# Minibinder substitutions against a probable tellurium resistance protein

The target is a probable tellurium resistance protein from bacteria.

Target sequence: MSFSGTFTNWLKNTQASLRDQVKKFQNRDFMDAVVAGCALVAAADGHIESSEKQKMASYINRSEELKVFDMNDVISRFNHFVSGFEFDHGVGKMEALKAIGKLKNNPEAARILIGVCCAIGAADGDFDEKEKIIVREICQTVNLNPADFQL

Starting binder: NDEEEEEEEEFQRQAQEVLERVMRAYERFKREMEEGGPPTPSQKAAIKQFLAVLLVSFLLYLLAIAANQ

Backbone model:
């Protein structure tokens, strides 16, 4: 199942107001946790070479569809966690899991975080074991059962 | 009440439209990275990083419009 299909189903199946649910996420802790989780999963299998980073930056700059977003801050936050992993994998991972752990008493936000992480892992139909191990750790960090996400 | 329901429906409609733009941008970037054949590990990581940046940006956008932006 594609991420778009999964996310669309979540939007349709939300019983509470989506607007009210999103407003609950108006805090830095949720934002840092989502960025940290995404960074852990996206970086799980390797280093991104400078040529690929430049291609991504070039694509963002020429895409009219992305002009509505302020992506520079997001990229900067993402690179913060990734730089930590490259400097010292164990310390960088611990910093990311600490940020994620701030959601452990907010299961609605934590489920969104896990959903995003799974979508990133499965993006090419290649949700490998390294990524699954990381998402299972994220589940445990926020007190959710990995089995509920087929992990 | 009827006004709250209309605002929620409009918010969900806006969210769906923006998500579709995000997914189109993602699919095009992925195709560009794969033009040279099966992606290398570095290219796979870049594709996933791009999706991650897009999804976080999408969530921030939803927060902005929910907060009366």
């Amino acid at each position: 199942m594609s991420f778009s299909g999964t996310f669309t189903n979540w939007l349709k199946n939300t019983q509470a107001s989506l607007r009210d649910q999103v407003k609950k996420f108006q805090n830095r802790d949720f934002m840092d946790a989502v960025v940290a989780g995404c960074a852990l999963v996206a970086a799980a299998d390797g280093h991104i070479e400078s040529s690929e980073k430049q291609k991504m930056a070039s694509y963002i700059n020429r895409s009219e569809e992305l002009k509505v977003f302020d992506m520079n801050d997001v990229i900067s936050r993402f690179n913060h966690f990734v730089s930590g992993f490259e400097f010292d994998h164990g310390v960088g991972k611990m910093e990311a899991l600490k940020a994620i752990g701030k959601l452990k008493n907010n299961p609605e936000a934590a489920r969104i975080l896990i959903g995003v992480c799974c979508a990133i892992g499965a993006a090419d139909g290649d949700f490998d074991e390294k990524e699954k191990i990381i998402v299972r750790e994220i589940c445990q960090t926020v007190n959710l059962n990995p089995a509920d996400f087929q992990l | 009440n009827d006004e709250e329901e209309e605002e929620e429906e409009e918010f969900q409609r806006q969210a769906q439209e923006v998500l579709e733009r995000v997914m189109r941008a993602y699919e095009r970037f992925k195709r560009e990275m794969e033009e040279g054949g099966p992606p290398t590990p570095s290219q796979k990581a870049a594709i996933k990083q791009f999706l991650a940046v897009l999804l976080v940006s999408f969530l921030l956008y939803l927060l902005a419009i929910a907060a009366n932006q």

Every structure and outcome here is a computed view of the interface, not a laboratory measurement.

## L19I

Does isoleucine suit the spot where binder Leu19, on the first helix, meets target Phe7? Predicted binding is about the same, so the start remains the running best. Ile19 keeps that contact, suggesting that either branching pattern fits.

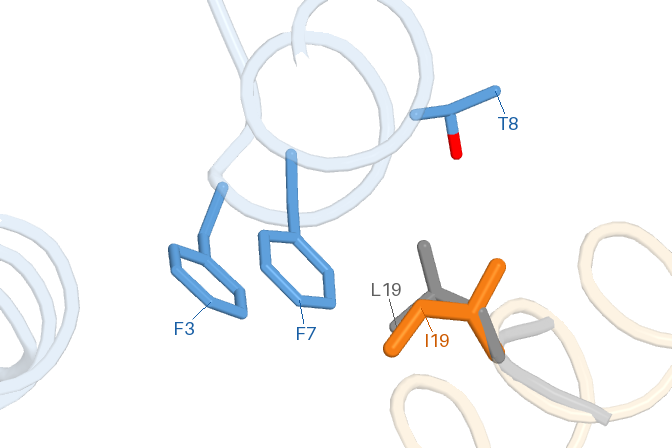
L19I near target Phe3 and Phe7, with the old side chain gray, the new one orange and target residues blue. The close-ups each come from a single predicted structure, whose polar contacts are dashed; the discussion ignores those that don't recur across predictions.

## L19F and E32V

What if binder Leu19 becomes phenylalanine while Glu32, which touches target Tyr59 and forms a salt bridge with Arg62, becomes valine? The prediction hardly moves, and neither is kept. Phe19 spreads across target Phe3, Ser4 and Phe7, while Val32 has no lasting contact. The effects may cancel, or both may be small.

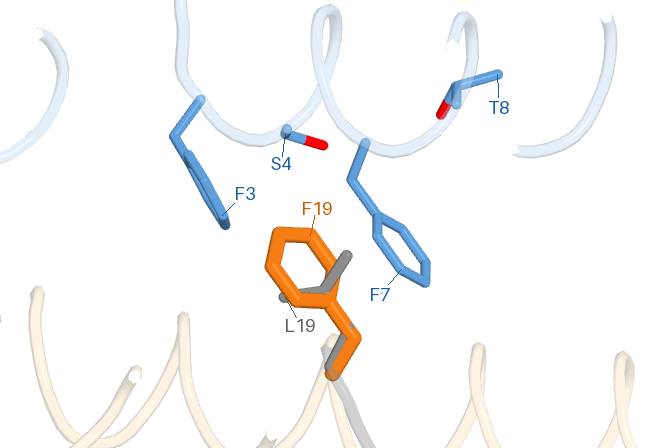
L19F beside target Phe3, Ser4 and Phe7.

## Q49M

On the binder's second helix, Gln49 lies against target Ile48, Met56 and Phe78. How does methionine fare there? This mutant is predicted to bind more tightly and becomes the running best. Met49 touches target Ile48 and Met56 without adding partners, so the likely benefit is that a greasy patch no longer has to bury a polar amide.

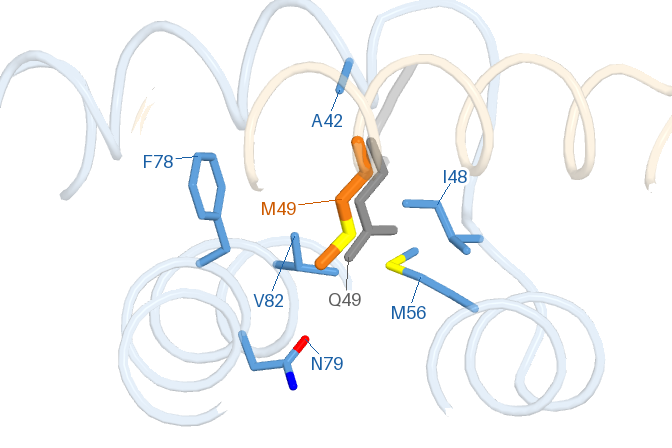
Q49M among target Ile48, Met56 and Phe78.

## L19M, R21K and M23A

Binder Leu19 now touches target Ser4 and Phe7, Arg21 grazes target Glu65 and Val68, and Met23 meets target Phe3. What do methionine, lysine and alanine do in their places? Predicted binding holds level, and the running best stays. Met19 reaches target Phe3 as Ala23 lets go of it, possibly compensating, while Lys21 remains peripheral.

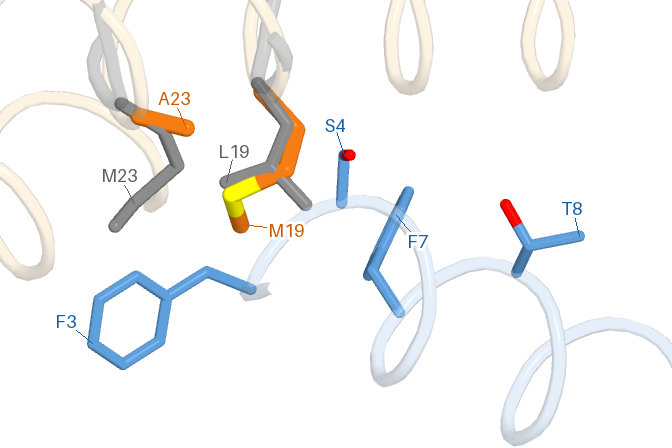
L19M and M23A near target Phe3, Ser4 and Phe7.

## F11L

Can leucine stand in for binder Phe11 against target Leu18 and Arg19? There is no clear predicted change, and Phe11 stays. Leucine reaches both residues, so the aromatic ring appears dispensable.

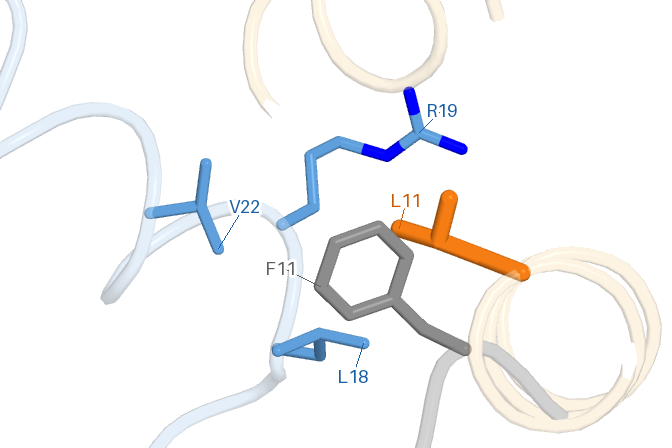
F11L beside target Leu18, Arg19 and Val22.

## L19I alongside Met49

With Met49 in the binder, what does isoleucine do in place of Leu19, next to target Ser4 and Phe7? Predicted binding is again similar, and leucine is retained. Ile19 only brushes target Phe3 and Phe7, which suggests that little depends on close packing here.

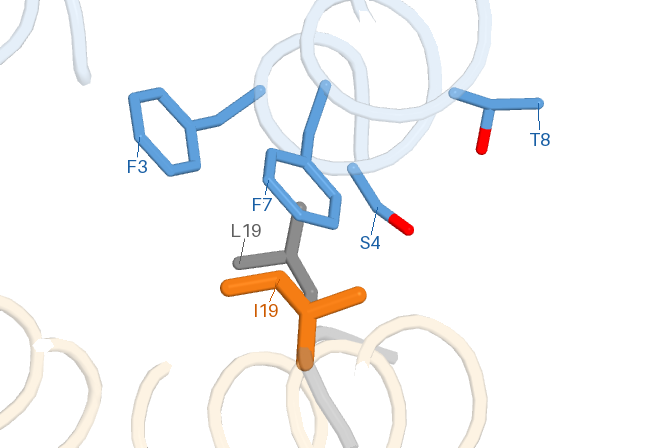
L19I near target Phe3, Ser4 and Phe7.

## Q12L and Y61H

Binder Gln12 rests on target Leu18, and Tyr61 on target Val68 and Phe69. What follows from swapping in leucine and histidine? The mutant is predicted to bind about as well and is set aside. Leu12 skims target Leu18 and His61 keeps target Phe69, so these positions seem to tolerate lighter contact.

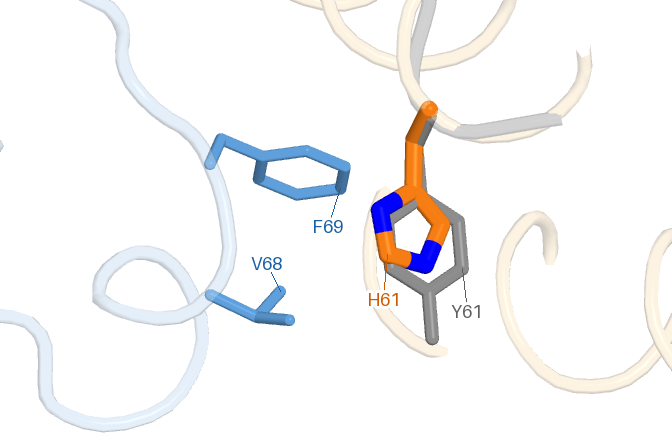
Y61H beside target Val68 and Phe69.

## E8Q, A45F and A46S

Binder Glu8 touches target Ser17 and hydrogen-bonds to the Leu18 backbone, while binder Ala45 and Ala46 meet target Ile48 and Glu52. How do glutamine, phenylalanine and serine compare? The result is a predicted tie, and none is kept.

Phe45 adds target Ala42, Ala43 and Val82, and Ser46 hydrogen-bonds to target Glu52. Gln8 gives up the backbone bond and shifts to target Gln15, perhaps offsetting those additions.

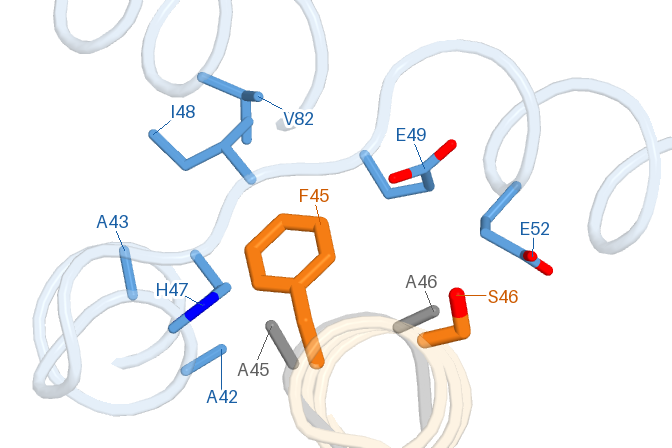
A45F and A46S near target Ala42, Ile48, Glu52 and Val82.

## E7A, V18A and A52G

Binder Glu7 grazes target Arg19, Val18 touches target Phe69, and Ala52 sits against target Cys38 and Phe78. What happens when all three shrink? The result is a predicted gain, and all three enter the running best.

The new alanines keep their predecessors' contacts, while Gly52 only brushes its neighbours. Removing a methyl group might let the helix settle differently, but the contacts offer no clear explanation, and no substitution can be credited alone.

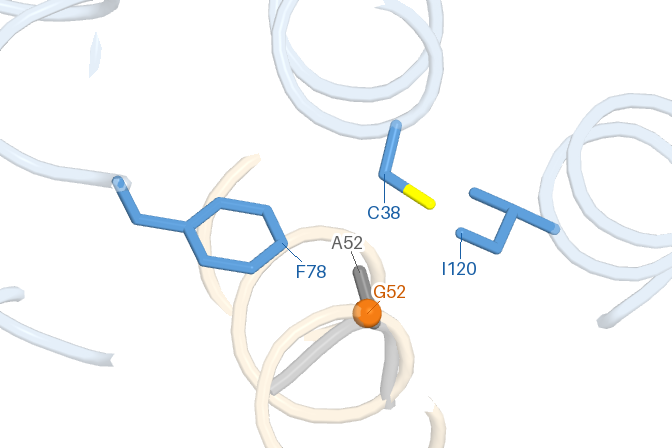
A52G facing target Cys38, Phe78 and Ile120.

## V53L

Binder Val53 nestles against target Val74, Ile75 and Phe78. How does the larger leucine do? It is predicted to bind more weakly, so valine stays. Leu53 has the same partners, so the cause may be side-chain shape, which those contacts do not reveal.

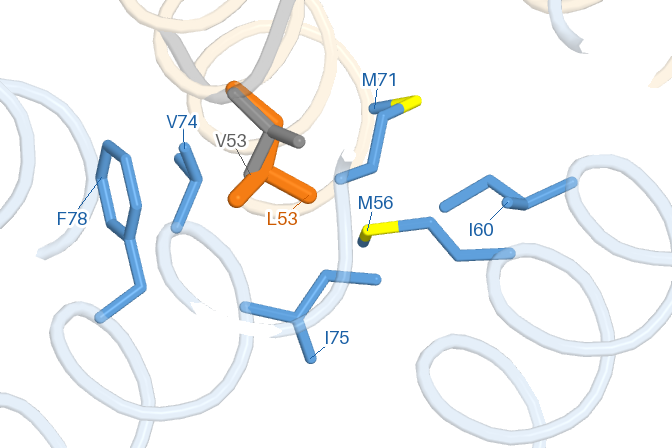
V53L among target Val74, Ile75 and Phe78.

## V53I and L63P

What if that same Val53 becomes isoleucine, while binder Leu63, against target Val22, Phe25 and Gln26, becomes proline? Tighter binding is predicted, and this mutant takes over as the running best.

Ile53 touches target Ile75 and Phe78, and Pro63 keeps leucine's partners. Isoleucine, like valine and unlike leucine, branches next to the backbone, which may suit position 53. Proline usually strains a helix but may be accommodated this near its end. Either substitution could account for the gain.

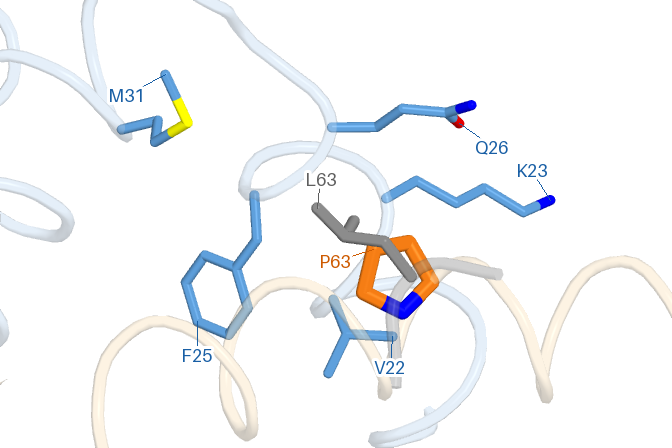
L63P beside target Val22, Phe25 and Gln26.

## A46L

Binder Ala46 only just reaches target Ile48, Glu52 and Met56. Does extending it to leucine matter? Predicted binding is essentially unchanged, and alanine stays. Leu46 engages all three, but binder Met49 loses target Met56, so the neighbours may simply be trading the same surface.

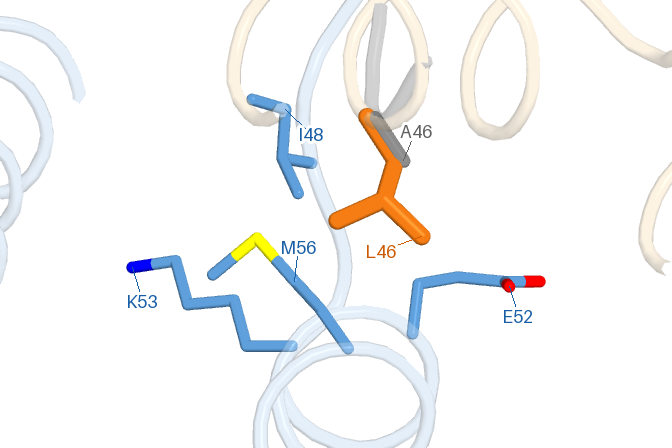
A46L near target Ile48, Glu52 and Met56.

## E32I and L62F

Binder Glu32 touches target Tyr59 and pairs with Arg62, while binder Leu62 sits among target Phe7, Val22 and Phe25. What do isoleucine and phenylalanine bring? They bring a predicted loss and are dropped.

Ile32 keeps target Tyr59 without the salt bridge, and Phe62 exchanges leucine's partners for target Leu18. The mutant carrying E32V lost that bridge with no net cost, which makes a poorly fitting Phe62 the likelier cause.

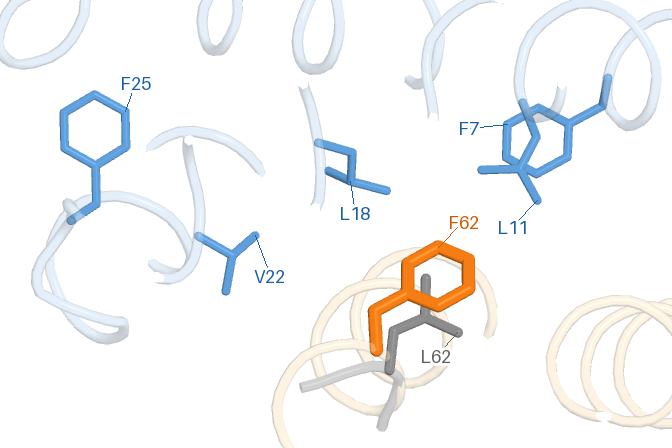
L62F near target Phe7, Leu18, Val22 and Phe25.

## A25V, L54I and S57Y

Binder Ala25 and Leu54 both touch target Leu66, and Ser57 lightly meets target Phe69, Met71 and Val74. How do valine, isoleucine and tyrosine fare? Predicted binding weakens, leaving the running best in place.

Tyr57 hydrogen-bonds to the backbone of target Glu65 and Val68 and lies against Leu66, Phe69 and Met71. Ile54 keeps its partner, but Val25 shifts to target Glu65, and binder Ala18 and Arg21 lose contacts along this stretch. The bulky ring may win its contacts by displacing others.

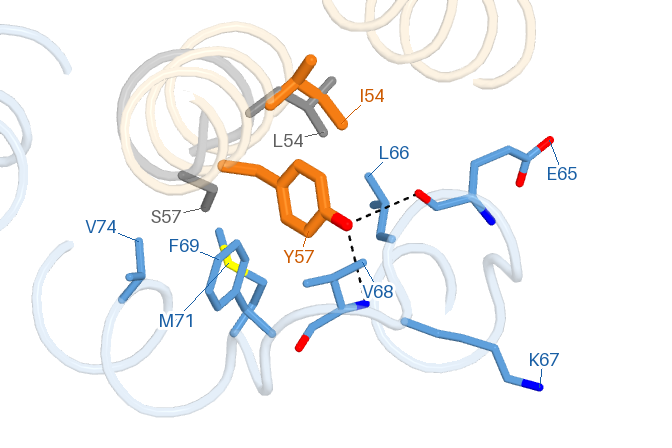
S57Y and L54I near target Glu65, Leu66, Val68 and Phe69.

## F50V, L55Y and L59Y

Binder Phe50 covers target Met56, Tyr59 and Ile60. Binder Leu55 meets target Phe3 and Val116, and binder Leu59 meets target Phe25 and Phe30. What if the phenylalanine becomes valine and both leucines become tyrosine? The mutant is predicted to bind more weakly and is not kept.

Val50 holds only target Met56. Binder Tyr55 reaches target Phe7 and Trp10, and binder Tyr59 hydrogen-bonds to target Gln21. Plausibly, one patch is left underfilled while the others must accept larger, more polar groups.

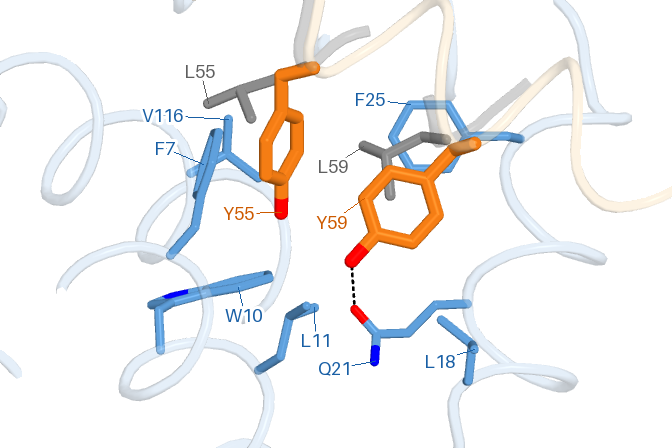
L59Y and L55Y among target Phe7, Trp10, Gln21, Phe25 and Val116.

## A25V, F58I and P63L

Binder Ala25 touches target Leu66, Phe58 touches target Phe3 and Phe7, and Pro63 touches target Val22, Phe25 and Gln26. What comes of valine, isoleucine and a return to leucine? The outcome is a predicted loss, and none is carried forward.

Val25 adds target Tyr59 and Glu65, Ile58 switches to target Phe69, and Leu63 meets target Leu18, Val22 and Phe30. Such scattered changes suggest that the binder sits differently, though they single out no substitution.

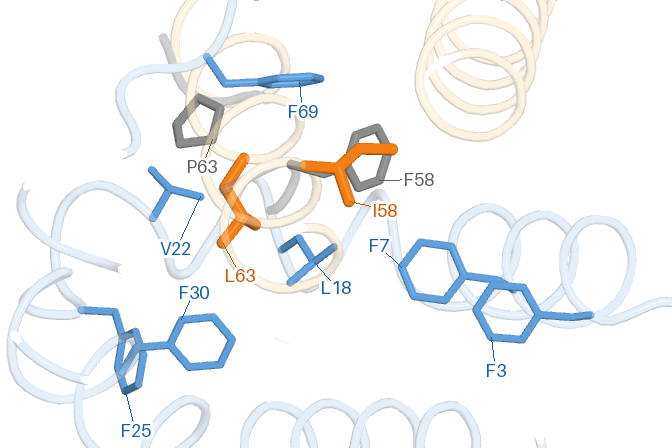
P63L and F58I near target Phe3, Phe7, Val22, Phe25 and Phe69.

## The overall best design

The best design carries E7A, V18A, Q49M, A52G, V53I and L63P. It is predicted to bind far more tightly than the start, with a confidently modelled interface.

Final binder: NDEEEEAEEEFQRQAQEALERVMRAYERFKREMEEGGPPTPSQKAAIKMFLGILLVSFLLYLPAIAANQ

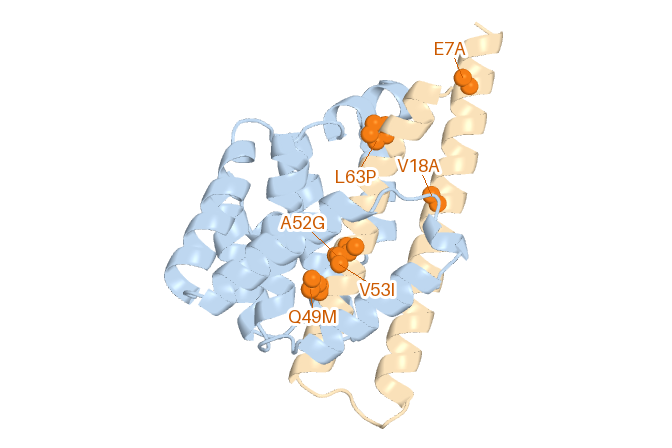
The final complex, with the target pale blue, the binder pale orange and side chains that differ from the start as orange spheres.

## What this target wants from a binder

The predictions favor a closely fitted hydrophobic face on the binder's second helix. The clearest evidence is for methionine over glutamine at position 49, against target Ile48, Met56 and Phe78, and for valine over leucine at 53, where isoleucine also serves alongside Pro63. Binder Phe50, Leu54, Leu55, Phe58, Leu59 and Leu62 extend this surface, and mutants replacing them fare worse, though always with other substitutions present. Small residues at 7, 18 and 52 are favored as a group.

Charged binder residues border that face in the model. Lys48 pairs with target Asp45, Asp124 and Glu131, Arg24 and Arg28 with target Glu65, and Glu32, perhaps dispensably, with target Arg62. Binder positions 11, 19 and 46 accept the alternatives tried with little predicted effect.

The predictions argue against leucine at 53 and, less certainly, against shrinking the rings at 50 and 58, enlarging Ala25, or placing bulky aromatics at 55, 57, 59 and 62. They favor side chains that fit without disturbing their neighbours over those that merely touch more of the target.